# Fitting a minibinder to a HEPN domain-containing protein

The site on this target, a HEPN domain-containing protein from a Poribacteria bacterium, posed a problem of mixed chemistry. Its largely helical surface set aliphatic and aromatic side chains among amides and charged groups. A binder had to cover the nonpolar groups while leaving the polar ones with hydrogen-bond partners or access to water.

Target sequence: MMLTWQQWMNKSQASMTAARNSLMAEDLAAAVSRAYFAAFQAVTGILIKRGDKPNPATGNWGHTGTQNQFTVLIRQIRSKQRRLRQARQHFRNLYLARPYADYGDDSIFTTNTVEQLVRQAGQVVSLMQRLIEDGDI

Starting binder sequence: MKLTKKQKASYLIFLAAQSADKSPSELRAILRAMLMKKARETGDSTEAEVDALVDALMKELTGD

Here is the predicted structure of the unmutated complex.
């Protein structure tokens, strides 16, 4: 299914809300899962807004592909480089955590760790919003 | 020293949570301290083996 970049950004905001609600409910695995999807959806929106063509069968680049495409993208943006490199690491952190949240042993998560991961996701999403607002893509 | 998948994930996720506030050098030092402590407790790993494991986990964290 082919979504617009606006639809991806809207999904990202809904996922951020869900992540924060899950954290308040102390559902740590759900919070990590939603935090990852918030970042993934925002980055996917950015890639589509730039005009990159996703896999037509799925409308995205998948988990690993989106990581790779984001790494390529940030090398091409001339502003906000420190924040973009930080966002790349934050997105990778969420990517590394996601398998354990979705279908792994989630006993590795603590409240403090998940609070930090949710905060990192919010920083990724906010920076993607800022790129759009400032016309950097 | 042999770490299970879960143990490796635990170290990686802990470091990931710290990465907003700490440099890669600081994260490496923290990881090394934890693994050296474990090596002393088990008595079955050399400093060189710990350093190799630290390098591997830091590479996994950063994607480099």
């Amino acid at each position: 299914m082919m979504l617009t970049w606006q639809q991806w950004m809207n999904k990202s905001q809904a996922s951020m809300t869900a992540a924060r609600n899950s954290l308040m409910a102390e559902d740590l695995a759900a919070a990590v899962s939603r935090a990852y999807f918030a970042a993934f959806q925002a980055v996917t929106g950015i890639l589509i807004k730039r005009g990159d063509k996703p896999n037509p069968a799925t409308g995205n680049w998948g988990h690993t592909g989106t990581q790779n495409q984001f790494t390529v993208l940030i090398r091409q943006i001339r502003s906000k480089q420190r924040r973009l490199r930080q966002a790349r690491q934050h997105f990778r952190n969420l990517y590394l955590a996601r398998p354990y949240a979705d279908y792994g042993d989630d006993s590795i998560f603590t409240t403090n760790t998940v609070e930090q991961l949710v905060r990192q996701a919010g920083q990724v999403v906010s920076l993607m919003q800022r790129l759009i607002e400032d016309g950097d893509i | 020293m042999k770490l299970t998948k879960k143990q490796k994930a635990s170290y990686l996720i802990f470091l990931a949570a710290q990465s907003a506030d700490k440099s890669p050098s600081e994260l490496r030092a923290i990881l090394r301290a934890m693994l050296m402590k474990k090596a002393r407790e088990t008595g079955d790993s050399t400093e060189a083996e710990v350093d190799a494991l630290v390098d591997a986990l830091m590479k996994e964290l950063t994607g480099d």

All structures and binding effects described here were predicted by computation, not measured.

The 64-residue binder began with its first helix against the site. Its Lys6 paired with target Asp105, Ala9 rested on target Tyr100, and Ile13 met target Leu96, Ala97 and Phe109. Binder Ala16 and Ser19 hydrogen-bonded to target Asn93, while the backbone of residues 60 to 62, in the third helix, bonded to target Arg88, Gln89 and Arg92. In each trial, replacements were made in the best binder so far, called the parent.

1. Replacing lysine 5 with glutamate, leucine 15 with isoleucine and alanine 17 with glycine left the design a stronger predicted binder. Position 5 only grazed target Tyr100 before and after, and position 15 had no lasting target contact. Ala17 had packed against target Thr113 and Gln116, whereas Gly17 merely brushed these and Gln120. Elsewhere, binder Ser10 gained contact with target Ile108, and binder Glu60 with target Leu96. Removing a methyl group may have let the helix settle, but no replacement was tested alone. All three were carried forward.

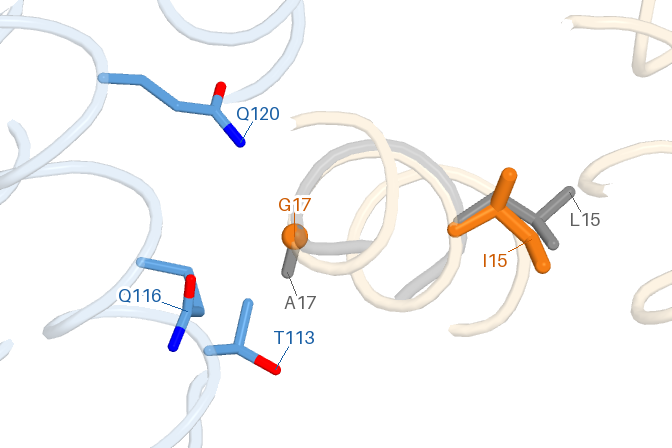
Alanine 17 to glycine and leucine 15 to isoleucine, with old side chains gray, new ones orange, and target Thr113, Gln116 and Gln120 blue. Each close-up shows one of several predicted models, with close polar atoms joined by dashes; a bond that most other predictions lack is treated as absent in the text.

2. The serine 10 to alanine variant was predicted to bind neither more strongly nor more weakly than the parent. Both side chains lay against target Ile108, which suggested that the hydroxyl added little to this nonpolar contact. Ser10 stayed.

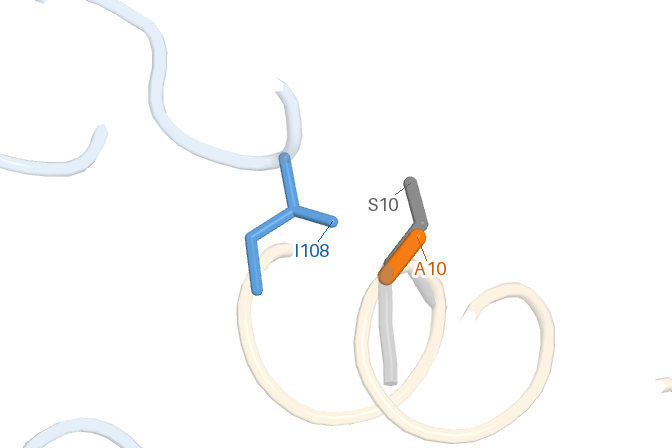
Serine 10 to alanine, beside target Ile108.

3. With alanine 20 to glycine, computed binding came out stronger than for the parent. In the loop after the first helix, Ala20 had made a backbone hydrogen bond to target Gln86, while Gly20 only skimmed target Gln86, His90 and Gln120. These contacts did not explain the gain, although glycine allows backbone angles that might have eased the turn. Gly20 was kept.

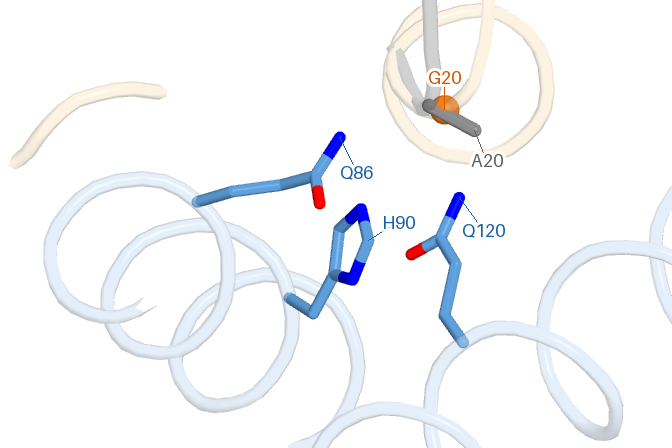
Alanine 20 to glycine, with target Gln86, His90 and Gln120.

4. Changing lysine 8 to arginine made the design a stronger binder in the prediction. Neither side chain at this first-helix position had a stable contact with the target. Binder Gly17 gained a backbone hydrogen bond to target Gln120, while binder Glu60 lost a salt bridge to target Arg92, so the benefit was probably indirect. Arg8 passed into the parent.

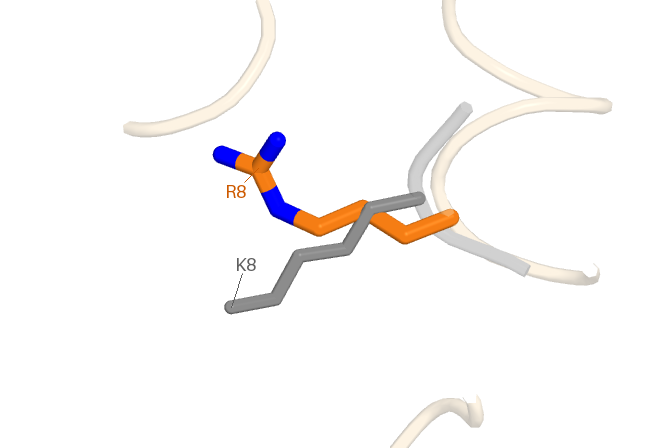
Lysine 8 to arginine, with no target residue near enough to be drawn.

5. The threonine 62 to histidine variant was modelled as neither a stronger nor a weaker binder than the parent. His62, in the third helix, preserved the backbone hydrogen bond to target Arg88 and added a hydrogen bond to target Gln89. A new polar contact often just replaces one with water, which may be why it brought no gain. Thr62 was retained.

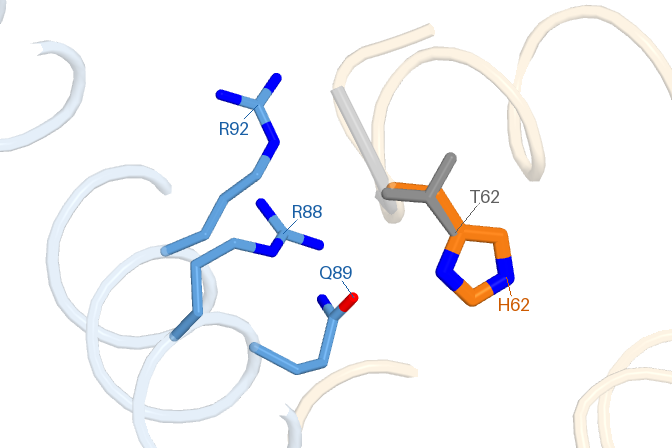
Threonine 62 to histidine, with target Arg88, Gln89 and Arg92.

6. With glutamate 5 to arginine, phenylalanine 14 to leucine and alanine 16 to phenylalanine, predicted binding came out far weaker than for the parent. Position 5 still grazed target Tyr100, and position 14 lost its faint contact with target Thr113. Phe16 reached beyond target Asn93 to Leu96, Ala97 and Leu117, but gave up the backbone hydrogen bond to Asn93. Binder Ile13 also lost target Leu96, and binder Gly17 its bond to target Gln120. The ring may have wedged the helix out of place, though the other replacements could have contributed. None was kept.

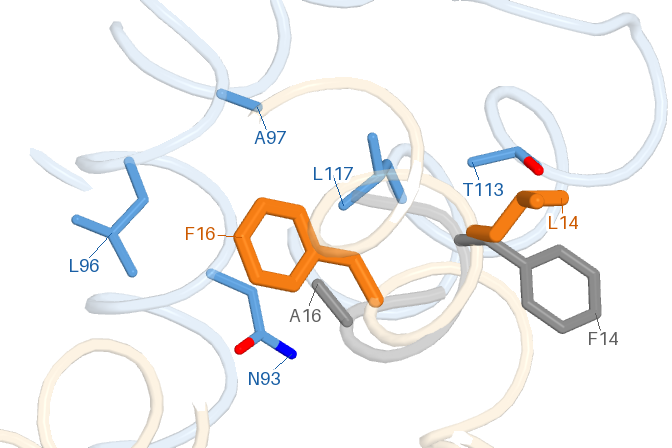
Alanine 16 to phenylalanine and phenylalanine 14 to leucine, with target Asn93, Leu96, Ala97, Thr113 and Leu117.

7. Together, lysine 6 to alanine, alanine 9 to arginine and leucine 61 to aspartate left a far weaker predicted binder. The variant could not be placed reliably on the target, so only the old contacts offered clues. Ala6 could not form the salt bridge to target Asp105, Arg9 put bulk where a methyl group had met target Tyr100, and Asp61 added charge where the backbone had bonded to target Gln89 and Arg92. Any of these might have been responsible, and the parent stood.

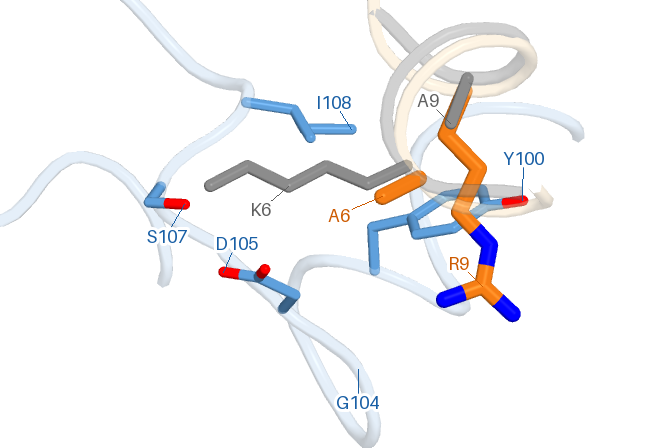
Lysine 6 to alanine and alanine 9 to arginine, laid onto the parent's pose beside target Tyr100, Asp105, Ser107 and Ile108.

8. The lysine 6 to arginine variant was expected to bind about as well as the parent. Arg6 kept the packing and salt bridge with target Asp105 and the hydrogen bond to target Ser107, but no longer lay against target Ile108. Either long, positively charged side chain apparently suited the aspartate. Lys6 remained.

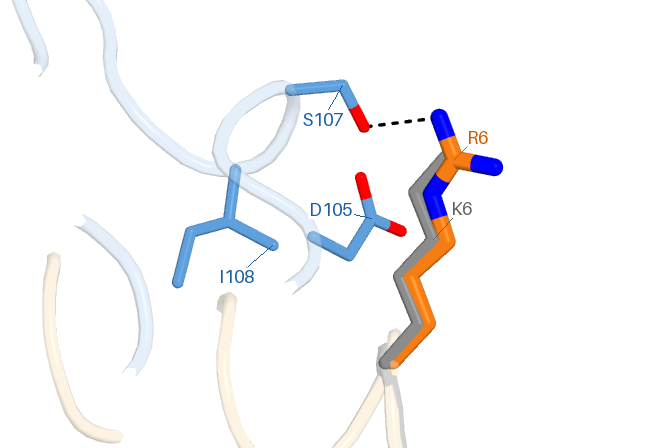
Lysine 6 to arginine, with target Asp105, Ser107 and Ile108.

9. With glycine 17 to methionine, modelled binding came out far weaker than for the parent. Gly17 had approached closely enough for its backbone to bond to target Gln120, whereas the variant had no dependable bound arrangement. There was probably too little room for a long side chain between the two helices. Gly17 stayed.

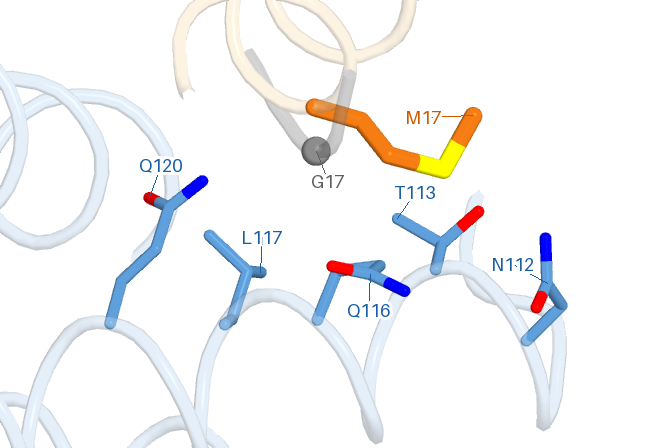
Glycine 17 to methionine, with target Asn112, Thr113, Gln116, Leu117 and Gln120.

10. The replacements lysine 6 to tyrosine, glutamine 18 to asparagine and glycine 20 to tyrosine produced a much weaker predicted binder. Tyr6 kept contact with target Asp105, Ser107 and Ile108 and bonded to the Ile108 backbone, but could not form the salt bridge. Position 18 lost a slight contact with target Asn112. Tyr20 packed against and hydrogen-bonded to target Arg119, in place of the backbone bond that Gly20 made to target Gln86 in this parent. Binder Ser10, Ile13 and Ser19 gained contacts with target Ile108, Tyr100 and Gln120, respectively, but Ile13 lost target Leu96 and Gly17 its bond to target Gln120. The new contacts apparently did not repay the losses, though no single cause was isolated. The parent was retained.

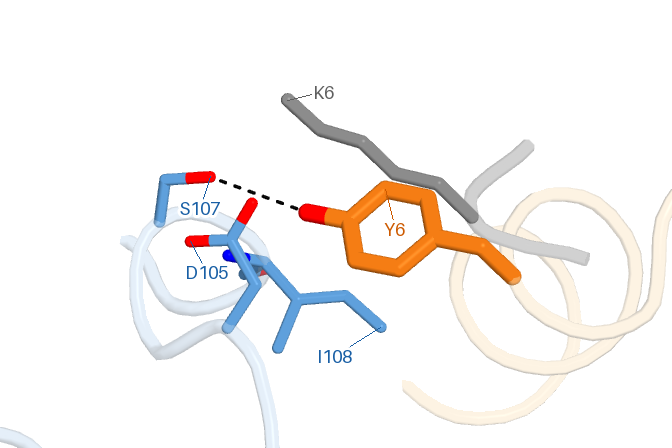
Lysine 6 to tyrosine, with target Asp105, Ser107 and Ile108.

11. The alanine 16 to valine variant was computed to be a far weaker binder than the parent. Val16 packed against target Asn93 and Leu117 and kept its backbone bond to target Gln120, but lost the one to Asn93. As in trial 6, binder Ile13 parted from target Leu96, and binder Gly17 lost its bond to target Gln120. Even a small branched side chain, which also favors helices less than alanine does, seemed enough to disturb the fit. Ala16 was kept.

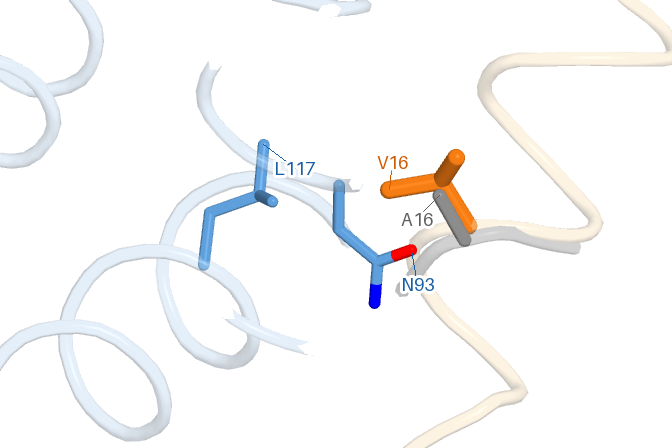
Alanine 16 to valine, with target Asn93 and Leu117.

12. With isoleucine 13 to glutamate, predicted binding fell far below that of the parent. Ile13 had nestled among target Leu96, Ala97, Ile108 and Phe109, and no trustworthy complex emerged with Glu13. Burying a carboxylate in that nonpolar patch would probably have stripped it of water without supplying a partner charge. Ile13 remained.

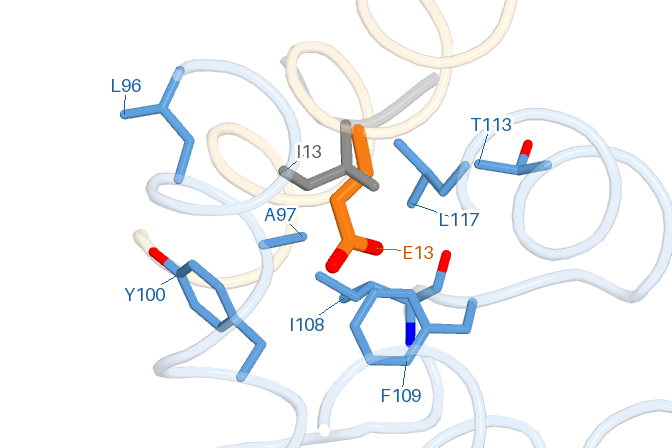
Isoleucine 13 to glutamate, laid onto the parent's pose among target Leu96, Ala97, Tyr100, Ile108 and Phe109.

13. Changing leucine 61 to glutamate left a far weaker binder in the prediction. The variant's position on the target was uncertain. Leu61 had bonded to target Gln89 and Arg92 through its backbone, which glutamate shares, so those contacts did not explain the loss. The nonpolar side chain may have helped to hold the third helix in place, and it was retained.

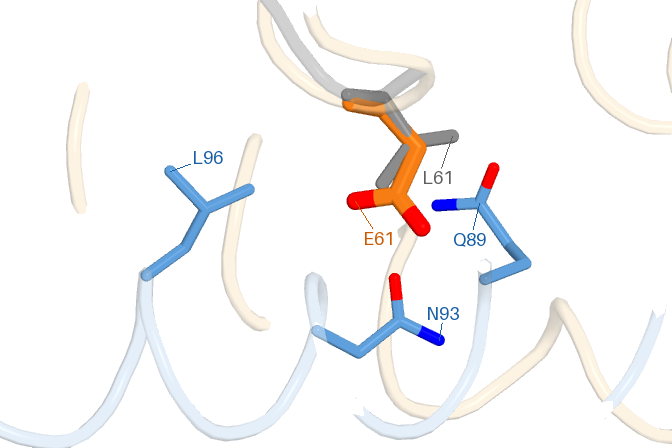
Leucine 61 to glutamate, laid onto the parent's pose near target Gln89, Asn93 and Leu96.

14. The variant combining lysine 6 to arginine, glycine 17 to glutamine and leucine 61 to arginine was predicted to be by far the weaker binder. It gave no reliable complex. Because Arg6 alone had been tolerated, the likelier causes were bulk at position 17, beside target Gln120, and charge at position 61, beside target Arg92. The two could not be separated, and the parent stood.

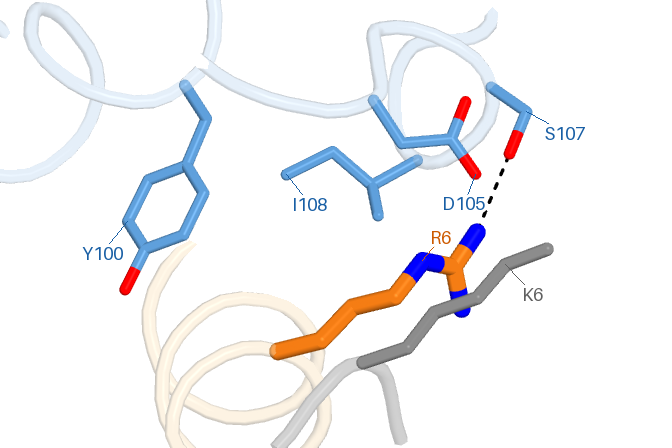
Lysine 6 to arginine, with target Tyr100, Asp105, Ser107 and Ile108.

15. With alanine 16 to arginine, computed binding came out far weaker than for the parent. Ala16 had fitted against target Asn93, with backbone bonds to it and to target Gln120, whereas the variant could not be positioned with any certainty. Taken with valine and phenylalanine, arginine pointed to size as the shared difficulty. Ala16 stayed.

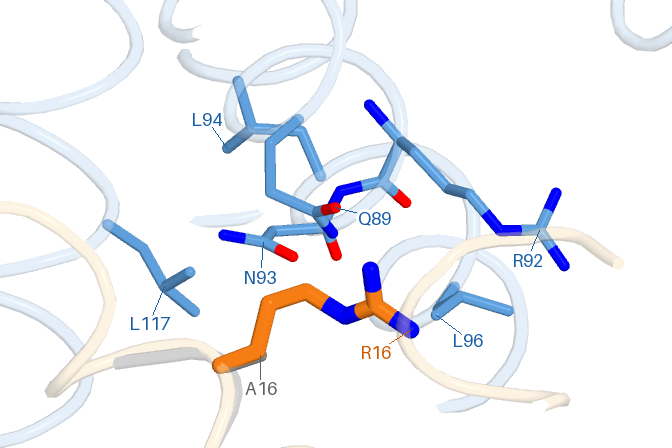
Alanine 16 to arginine, laid onto the parent's pose near target Gln89, Arg92, Asn93, Leu96 and Leu117.

16. Lysine 6 to tryptophan, isoleucine 13 to arginine and glycine 17 to leucine together left a much weaker modelled binder. Its contacts could not be assigned reliably. The replacements removed the charge paired with target Asp105, brought a charge to the nonpolar patch around target Phe109, and added bulk near target Gln120. Each was a plausible cause, and none was carried forward.

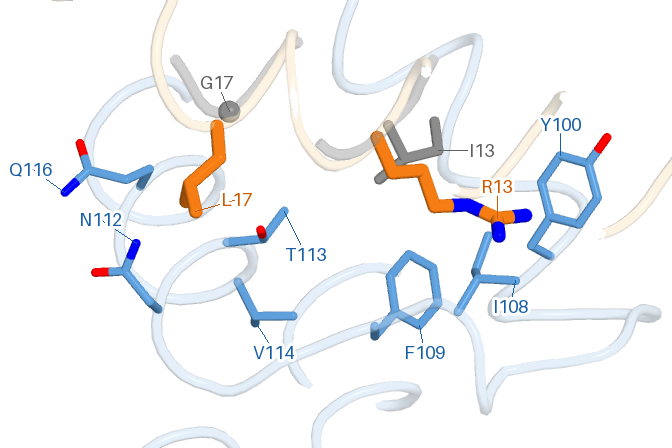
Isoleucine 13 to arginine and glycine 17 to leucine, laid onto the parent's pose with target Tyr100, Ile108, Phe109, Thr113 and Gln116.

17. The glycine 20 to aspartate variant was predicted to be a weaker binder than the parent. Asp20 exchanged the backbone bond to target Gln86 for a hydrogen bond to target His90. Binder Ile13 lost its packing against target Ile108, and binder Gly17 its bond to target Gln120, suggesting that a change in the loop had shifted the adjoining helix. Gly20 was retained.

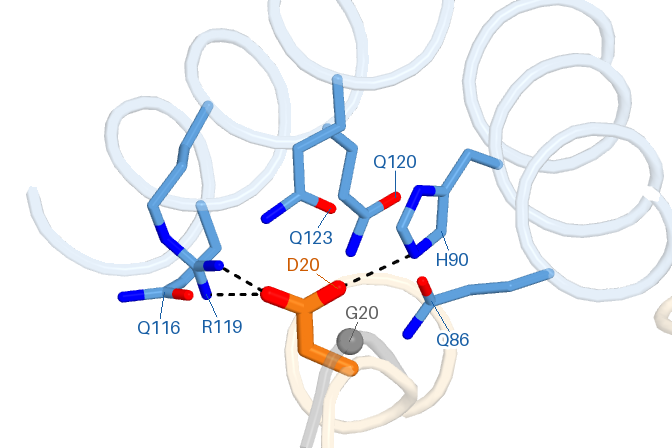
Glycine 20 to aspartate, with target Gln86, His90, Gln116, Arg119, Gln120 and Gln123.

The best design was the one from trial 4, which carried Glu5, Arg8, Ile15, Gly17 and Gly20. It was predicted to bind far more strongly than the starting design, and its interface was modelled with confidence.

Final binder sequence: MKLTEKQRASYLIFIAGQSGDKSPSELRAILRAMLMKKARETGDSTEAEVDALVDALMKELTGD

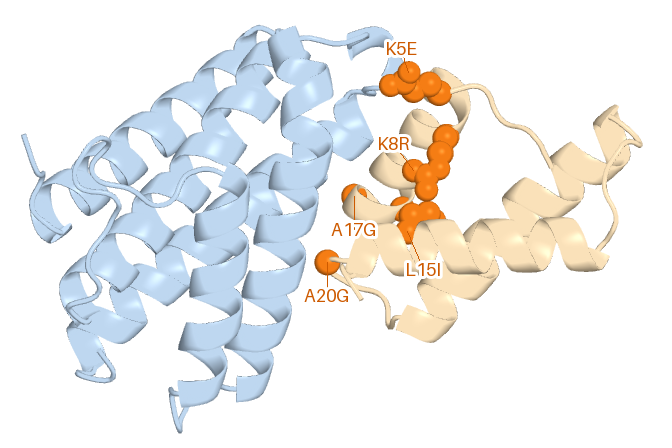
The whole final complex, with the target pale blue, the binder pale orange, and side chains that differ from the start as orange spheres.

For this target, the predictions favored a binder whose first helix lay close against the site. They favored a nonpolar side chain, isoleucine, at position 13 for target Leu96, Ala97, Ile108 and Phe109, and lysine or arginine at position 6 for target Asp105 and Ser107. Small residues were preferred where the backbone made the bonds: alanine at 16 for target Asn93 and Gln120, glycine at 17 for target Gln120, and glycine at 20 for target Gln86. Binder Ala9 on target Tyr100 and binder Ser19 on target Asn93 also contributed contacts, although neither was varied alone. In the third helix, the backbone of residues 60 to 62 held target Arg88, Gln89 and Arg92, with leucine preferred at 61.

The predictions disfavored larger side chains at 16, 17 and 20, and charges at 13 and 61. Extra contacts brought no predicted benefit when they came at the expense of the first helix's close fit.